Side-chain changes in a minibinder against a MarR family regulator

The target is a MarR family winged helix-turn-helix transcriptional regulator from Bacillota, or possibly one domain of it.

Target sequence: MNQEYQVLVVLDLLVTQMNKFASRKLKPYGIKFNELNIIRFIEKADGPVYQKTICQEFQLSHSTVVGIVFRLDDLGYLLIGNSRVDKRHTNVTITEKGKQLIQETEDIYQEIIGKMKVIISDEEMSTIIQSVDQIKELFK

Starting minibinder, 70 residues: DYNRISYFDLNDPEDREKLYYYWRYVTRLKGVDISLEEFLDLAPGEEKMDDDDTLIFKGKRNGKEREKTF

Predicted starting complex, target first:
Amino acid sequence: MNQEYQVLVVLDLLVTQMNKFASRKLKPYGIKFNELNIIRFIEKADGPVYQKTICQEFQLSHSTVVGIVFRLDDLGYLLIGNSRVDKRHTNVTITEKGKQLIQETEDIYQEIIGKMKVIISDEEMSTIIQSVDQIKELFK
Amino acid sequence: DYNRISYFDLNDPEDREKLYYYWRYVTRLKGVDISLEEFLDLAPGEEKMDDDDTLIFKGKRNGKEREKTF
Repeated sequence: MNQEYQVLVVLDLLVTQMNKFASRKLKPYGIKFNELNIIRFIEKADGPVYQKTICQEFQLSHSTVVGIVFRLDDLGYLLIGNSRVDKRHTNVTITEKGKQLIQETEDIYQEIIGKMKVIISDEEMSTIIQSVDQIKELFK
Repeated sequence: DYNRISYFDLNDPEDREKLYYYWRYVTRLKGVDISLEEFLDLAPGEEKMDDDDTLIFKGKRNGKEREKTF
């Protein structure tokens, strides 16, 4: 029965709709939602992040990551360079403008989560996080 | 995969944008003196980035195998 196949359709639609919602609100900042997610990942790392680490975390090609990071550097949210300790490797750090962007866009995440919590409980949210985290590893 | 080989289609605007940022990468961070036109001419073929963040282009130029690293 194709009811189970419906989960594939609704997950794809949900991600698409969330990305469009967030990207519309991010338009004044010149970025997309996936780029904001990368900026936040770098901020949480509490130090320089290797380009390779971004590729691994987000399952993106190095050509895609180079493009994203340089564009975000152009906008002033990130600083791309070579490590002082490991000069062969490219690393990325967050700027003060990037930290301010995170503060100014916190409400976007809160709004998305708030919409989800109208429908799902805290326990259901925890189950979704755990189950999706495990399921995605099957596709690695 | 960080070391994954990819092919760029110069007729695809998305691929041209990726190559533009690779050109920015090699000129700004690796200090390579190459024009964008010259860089795009190297791009058709195989591409990868190794564990030392070296960009490697493999392809053909005038019918001969060429490899260029940045």

The site spans a helical surface of the target, including Lys52, His62, Ser63, Phe70, Asp73 and Asp74, and the adjoining strands and loop from Ile80 to Thr90. The binder lays its first helix along the stretch from His62 to Asp74, while its residues 51 to 53 reach toward the target's Arg88, His89 and Thr90. All structures and effects on binding here are computational predictions, not measurements.

1. The starting binder is altered by Arg4Glu/Asp52Gln, and its predicted grip on the target tightens. Both positions lie in loops. Arg4 grazes the target's Ser61 and His62, whereas Glu4 grazes only His62. Asp52 has a salt bridge to the target's Arg88, which Gln52 trades for light contact with Asp86, Arg88 and His89. These contacts do not explain the gain, and neither change can take the credit alone. The variant becomes the running best.

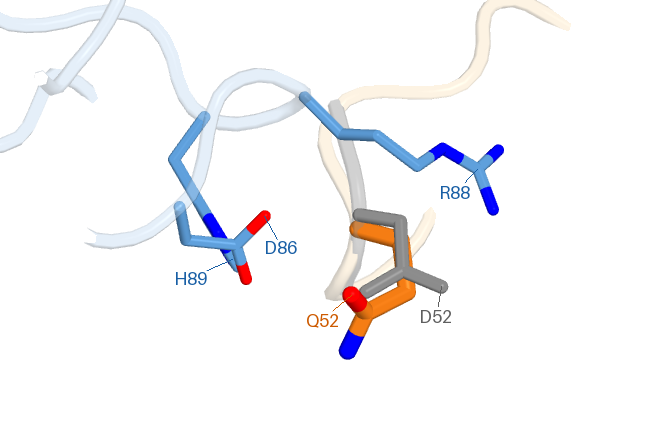
Asp52Gln, with the old side chain in gray, the new one in orange, and the target's Asp86, Arg88 and His89 in blue. Dashes in these pictures mark polar contacts in a single prediction; the text goes by what most predictions agree on, which may be fewer bonds.

2. Introduced into the running best, Asp1Met/Ser6Glu produces a gain in predicted binding. Neither original loop residue has a lasting contact with the target. Now Met1 rests against the target's Gln59, and Glu6 hydrogen-bonds to Ser61 and Ser63. The longer side chains plausibly bring this end of the binder within reach, with a carboxylate well suited to serine hydroxyls, although their contributions cannot be separated. Both are carried forward.

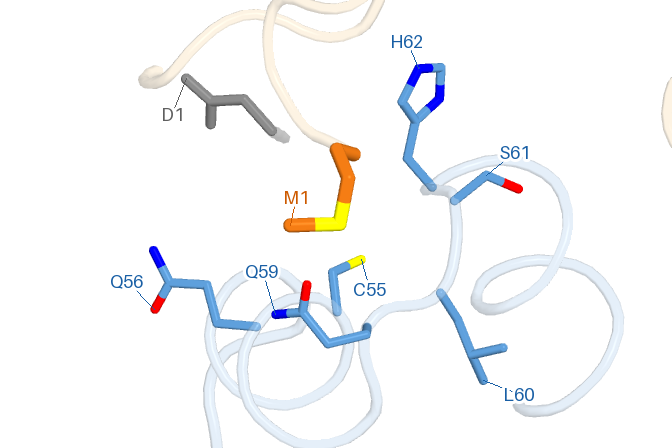
Asp1Met beside the target's Cys55, Gln56 and Gln59 through His62.

3. The takeaway for Glu17Asp/Tyr25Asn is that predicted binding deteriorates sharply. On the binder's first helix, Glu17 forms a salt bridge with the target's Arg71, while Tyr25 lies against Phe70 and Thr90 and hydrogen-bonds to the latter. The variant cannot be placed reliably on the target. Both replacements are shorter, so either may fall short of its partners. The running best stands.

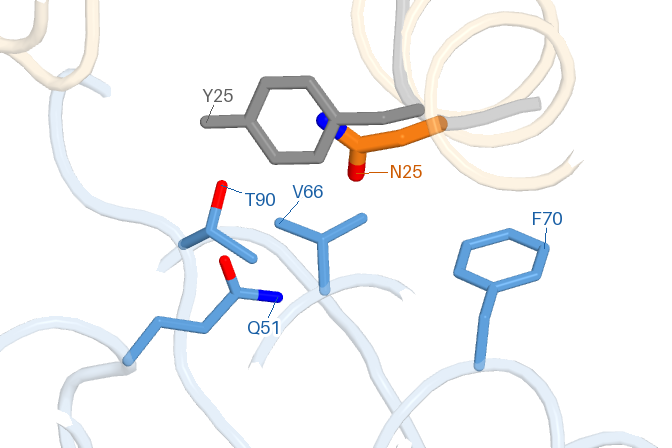
Tyr25Asn with the target's Gln51, Val66, Phe70 and Thr90.

4. Altering the binder by Tyr25Glu alone greatly loosens its modelled grip. Tyrosine offers a ring to the target's Phe70 and a hydrogen bond to Thr90; with glutamate, no dependable binding mode emerges. Glutamate can accept hydrogen bonds, but it probably cannot replace the aromatic surface, and it would put a charge beside a nonpolar ring. Tyr25 stays.

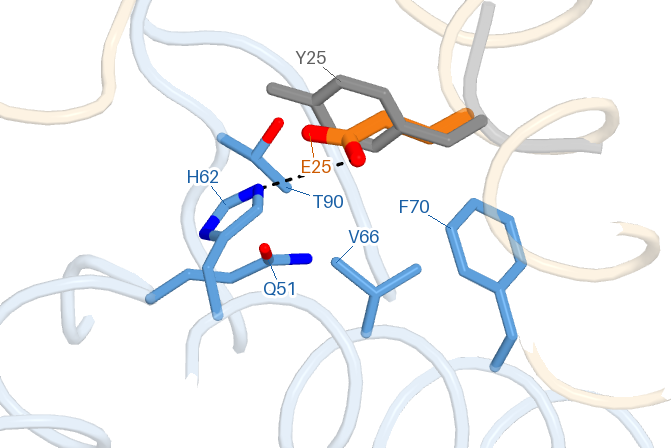
Tyr25Glu among the target's His62, Val66, Phe70 and Thr90.

5. In the running best, Arg24His produces a large loss in predicted binding. From the first helix, Arg24 both leans on the target's Phe70 and pairs with Asp74. The histidine variant has no well-defined position on the target. Being shorter and mostly uncharged at neutral pH, histidine is presumably unable to do both jobs, and the change is dropped.

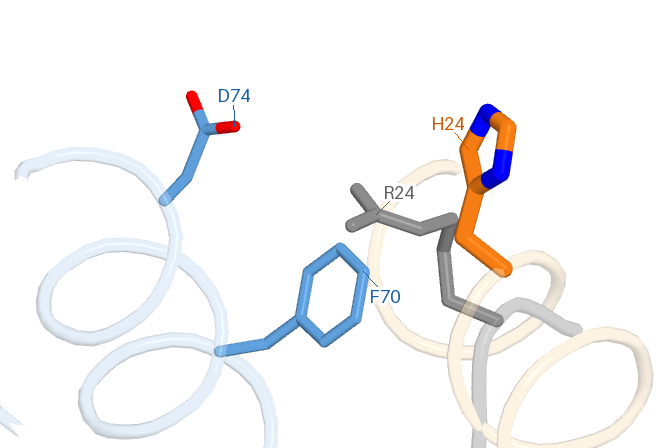
Arg24His next to the target's Phe70 and Asp74.

6. For Gln52Tyr/Asp53Ser, the prediction is that binding deteriorates severely. The binder's Gln52 only brushes the target's Arg88 and His89, but Asp53, on the second strand, sits against His89 and hydrogen-bonds to the backbone of Thr90. The variant's placement is too uncertain to read new contacts. Serine may miss that backbone, or tyrosine may be too bulky for the loop. Neither is kept.

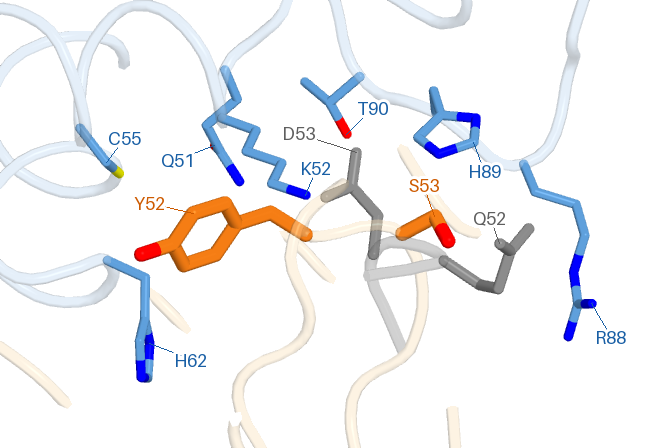
Gln52Tyr/Asp53Ser, laid onto the earlier design's pose, near the target's Lys52, Arg88, His89 and Thr90.

7. The binder is altered by Gln52Asp, which restores the starting residue, and its predicted grip stays about as it was. Both side chains make only glancing contact with the target's Arg88 and His89, and the original salt bridge does not return. The position seems indifferent between the two. That hints that Arg4Glu mattered more in the first variant, though the binder has changed since. The running best keeps Gln52.

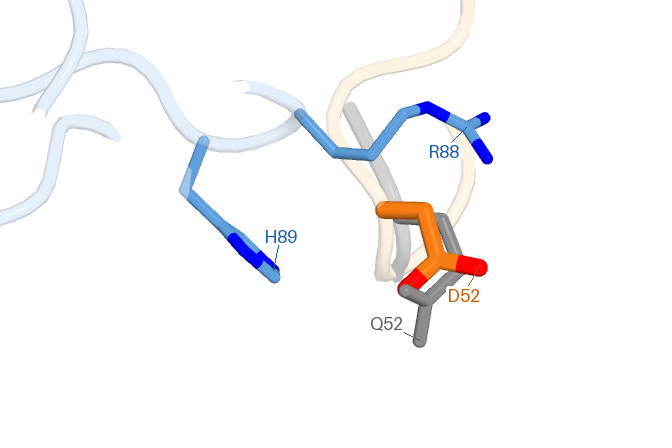
Gln52Asp beside the target's Arg88 and His89.

8. Introducing Tyr2Glu/Met49Leu produces a steep loss in computed binding. The binder's Tyr2, in a loop, hydrogen-bonds to the target's Gln51 and nestles against Lys52, Cys55 and His62. Met49, on the first strand, also meets His62. The variant yields no trustworthy complex. Removing a ring with such broad contact is a plausible cause, but branched leucine may also fit less well than flexible methionine. Both changes are set aside.

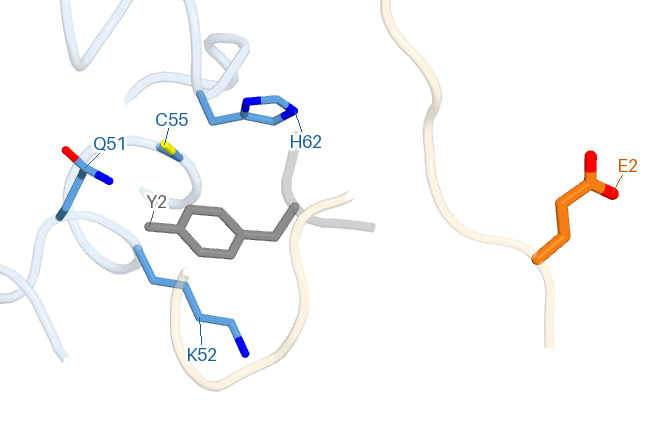
Tyr2Glu, laid onto the earlier design's pose, with the target's Gln51, Lys52, Cys55 and His62.

9. With Arg24Leu/Arg28Met, the upshot is that predicted binding falls steeply. These binder arginines, a helical turn apart, both contact the target's Phe70 and form salt bridges to Asp74 and Asp73 respectively. Without them, the binder's position is unresolved. The replacements offer nonpolar surface but no positive charge, which suggests that covering Phe70 is not enough when its acidic neighbours go unpaired. Both arginines remain.

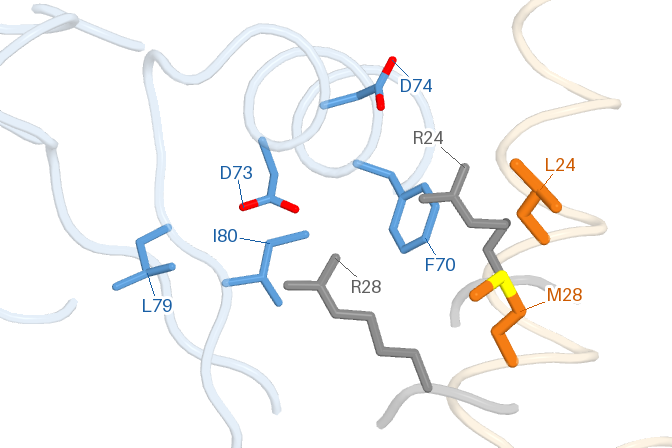
Arg24Leu/Arg28Met with the target's Phe70, Asp73, Asp74 and Ile80.

10. Changing the binder by Asp53Thr loosens its expected hold drastically. Aspartate touches the target's His89 and hydrogen-bonds to the Thr90 backbone, whereas the threonine variant does not settle convincingly on the site. A short hydroxyl side chain appears to be a poor substitute for this carboxylate. That also fits the earlier Asp53Ser variant, without clearing the tyrosine that accompanied it. Asp53 is retained.

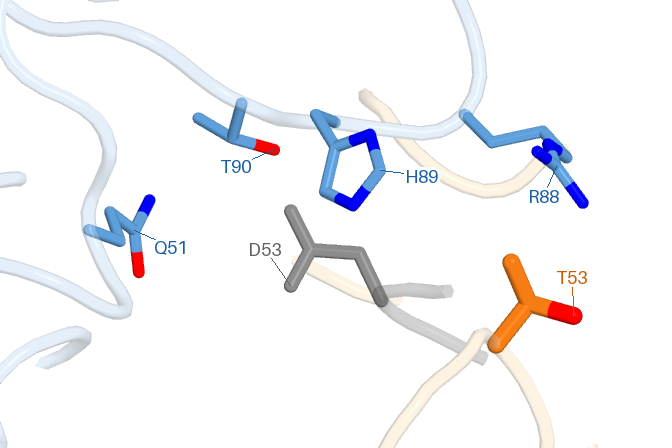
Asp53Thr near the target's Gln51, Arg88, His89 and Thr90.

11. Placed in the running best, Leu29His brings a large loss in modelled binding. Leu29, on the first helix, tucks against the target's Phe70, Ile80, Gly81 and Thr90 and makes a backbone hydrogen bond to Asn82. No reliable arrangement is found with histidine. Since a backbone bond needs no particular side chain, the likelier problem is a polar, flat ring in a largely nonpolar niche. Leucine stays.

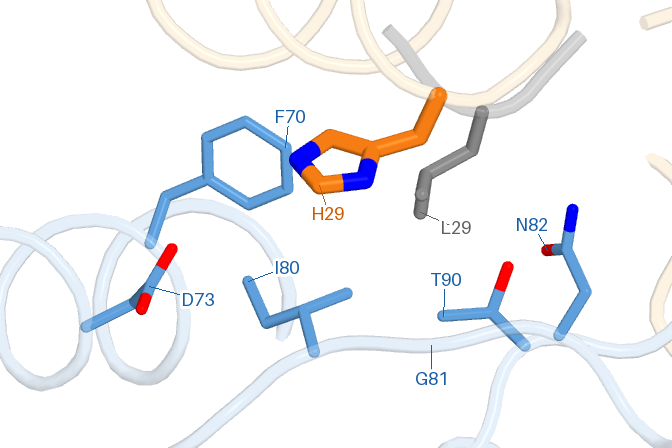
Leu29His among the target's Phe70, Ile80, Gly81, Asn82 and Thr90.

12. The verdict on Tyr21Leu/Tyr25Glu is that predicted binding deteriorates greatly. On the first helix, Tyr21 covers the target's Gly67 and Phe70, where glycine leaves room for a broad ring, and Tyr25 spans Phe70 and Thr90. The variant cannot be docked with any certainty. Because Tyr25Glu is already very damaging alone, this says little about leucine at position 21. The running best is unchanged.

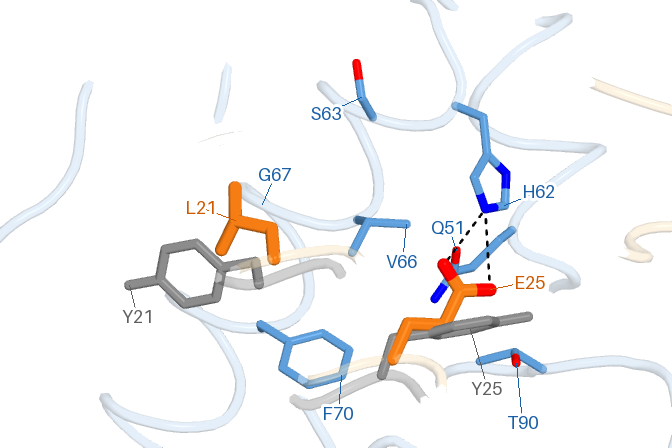
Tyr21Leu/Tyr25Glu with the target's Val66, Gly67, Phe70 and Thr90.

13. The binder is altered by Glu47Ala, and its predicted grip tightens. Glu47, on the first strand, hydrogen-bonds to the target's His62, while alanine makes no persistent contact. New hydrogen bonds appear elsewhere, from the binder's Glu6 to the backbone of His62 and Ser63, and from its Thr54 to the target's Arg88. Removing one carboxylate near His62 may let another, Glu6, settle more favorably. This variant becomes the running best.

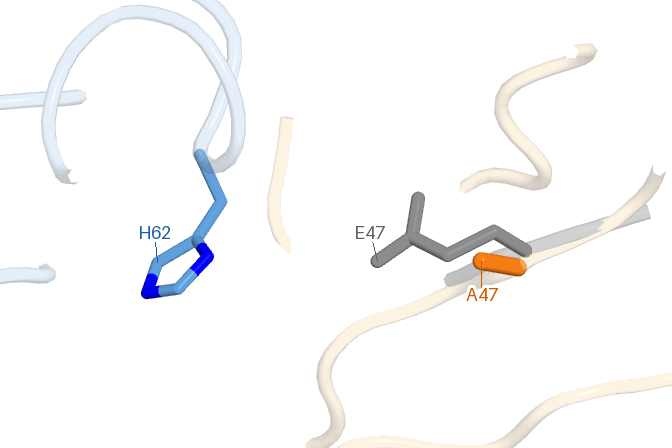
Glu47Ala beside the target's His62.

14. Introduced into this running best, Tyr2Ala/Arg24Glu produces a loss in predicted binding. Where Tyr2 lies against the target's Lys52, Cys55 and His62, Ala2 merely skims Lys52. Glu24 still meets the target's Phe70 but puts a negative charge close to Asp74. Elsewhere, the binder loses the contact from Met1 to Gln56 and the hydrogen bonds from Glu6 and Tyr22 to His62. Its Glu6 picks up contacts with Ser61 and Ser63, and its Asp53 with Gln51. Lost packing and charge repulsion could both contribute, and neither change is kept.

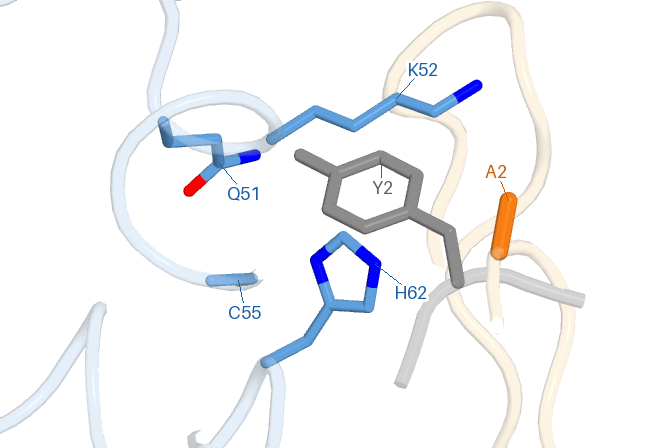
Tyr2Ala with the target's Gln51, Lys52, Cys55 and His62.

15. The takeaway for Lys18Met/Arg24Leu is that computed binding deteriorates sharply. Both helix positions keep their packing partners, the target's Ser63 and Phe70 respectively, but the salt bridge to Asp74 is gone. The binder's Arg28 also leaves Phe70 and its Met1 leaves Gln56, although Glu6 gains contact with His62. Every variant lacking Arg24 fares worse, which points to that salt bridge. Yet charge alone cannot explain why the Glu24 variant suffers less, and Lys18Met may share the blame. The running best stands.

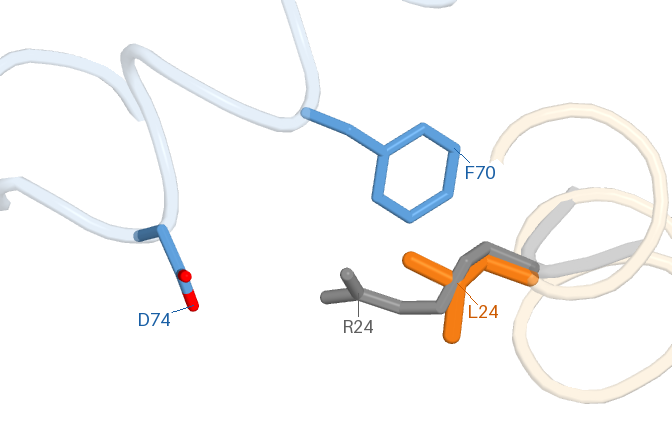
Arg24Leu next to the target's Phe70 and Asp74.

16. Altering the binder by Phe8Lys/Phe70Gln greatly loosens its predicted hold. Phe8, in a loop, rests on the target's Ser63, while the binder's own Phe70, on the third strand, has no stable contact with the target. The variant's binding mode is left undetermined. Either ring might also support the binder's fold, but the interface contacts do not account for so large a loss. Both phenylalanines stay.

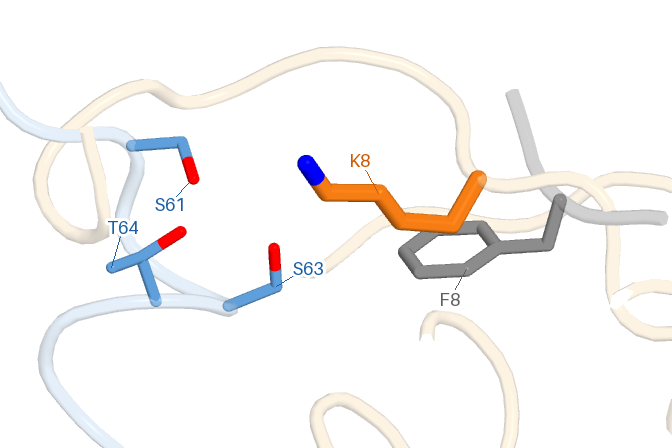
Phe8Lys, laid onto the earlier design's pose, near the target's Ser61, Ser63 and Thr64.

17. In the running best, Tyr2Trp/Phe8Thr produces a large loss in expected binding. The two original loop rings meet the target's Lys52, Cys55, His62 and Ser63 between them, and no credible placement emerges once they are replaced. Tryptophan may be too large or threonine too small. Both variants lacking Phe8 fare badly, though neither tests it alone. These changes are not carried forward.

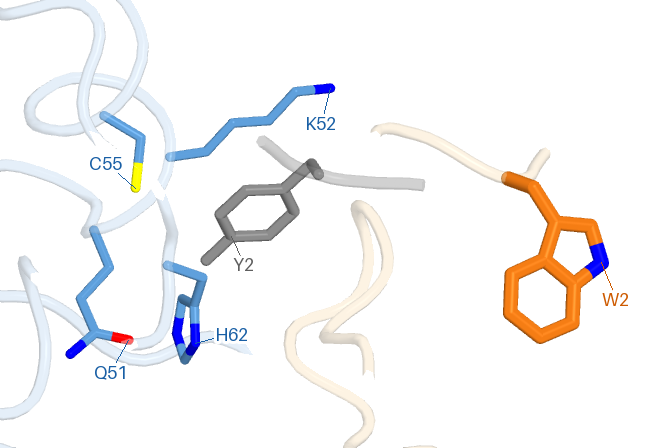
Tyr2Trp, laid onto the earlier design's pose, with the target's Gln51, Lys52, Cys55 and His62.

The best design overall is variant 13, which carries Asp1Met/Arg4Glu/Ser6Glu/Glu47Ala/Asp52Gln. It is predicted to bind far better than the start, and its interface is modelled with confidence.

Final sequence: MYNEIEYFDLNDPEDREKLYYYWRYVTRLKGVDISLEEFLDLAPGEAKMDDQDTLIFKGKRNGKEREKTF

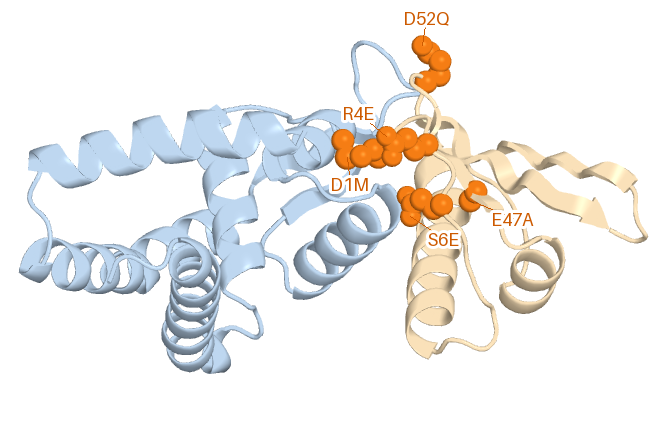
The whole final complex, with the target in pale blue, the binder in pale orange, and the side chains that differ from the start as orange spheres.

The predictions favor a binder helix that surrounds the target's Phe70 with aromatic and aliphatic side chains and answers the neighbouring acids with arginine. Single changes support Arg24 for reaching the target's Asp74, Tyr25 for spanning Phe70 and Thr90, and Leu29 for the niche by Ile80. Away from the helix, they support Asp53 against the target's Thr90 backbone. The binder's Tyr21 and Arg28 belong to the Phe70 patch too, though they are only changed in pairs.

Around the target's His62 and Ser63, the favored design has glutamate at binder position 6 and a small, neutral residue at 47, with Met1 reaching the target's Gln56 and Gln59. It also has Glu4 and retains Tyr2, Phe8, Lys18 and Met49, whose individual worth is unresolved, and the untested Tyr22. Binder position 52 accepts glutamine or aspartate about equally. The predictions argue against replacing Arg24, putting a charged or polar substitute at 25 or 29, swapping Asp53 for a short hydroxyl side chain and, less certainly, disturbing the rings at 2 and 8.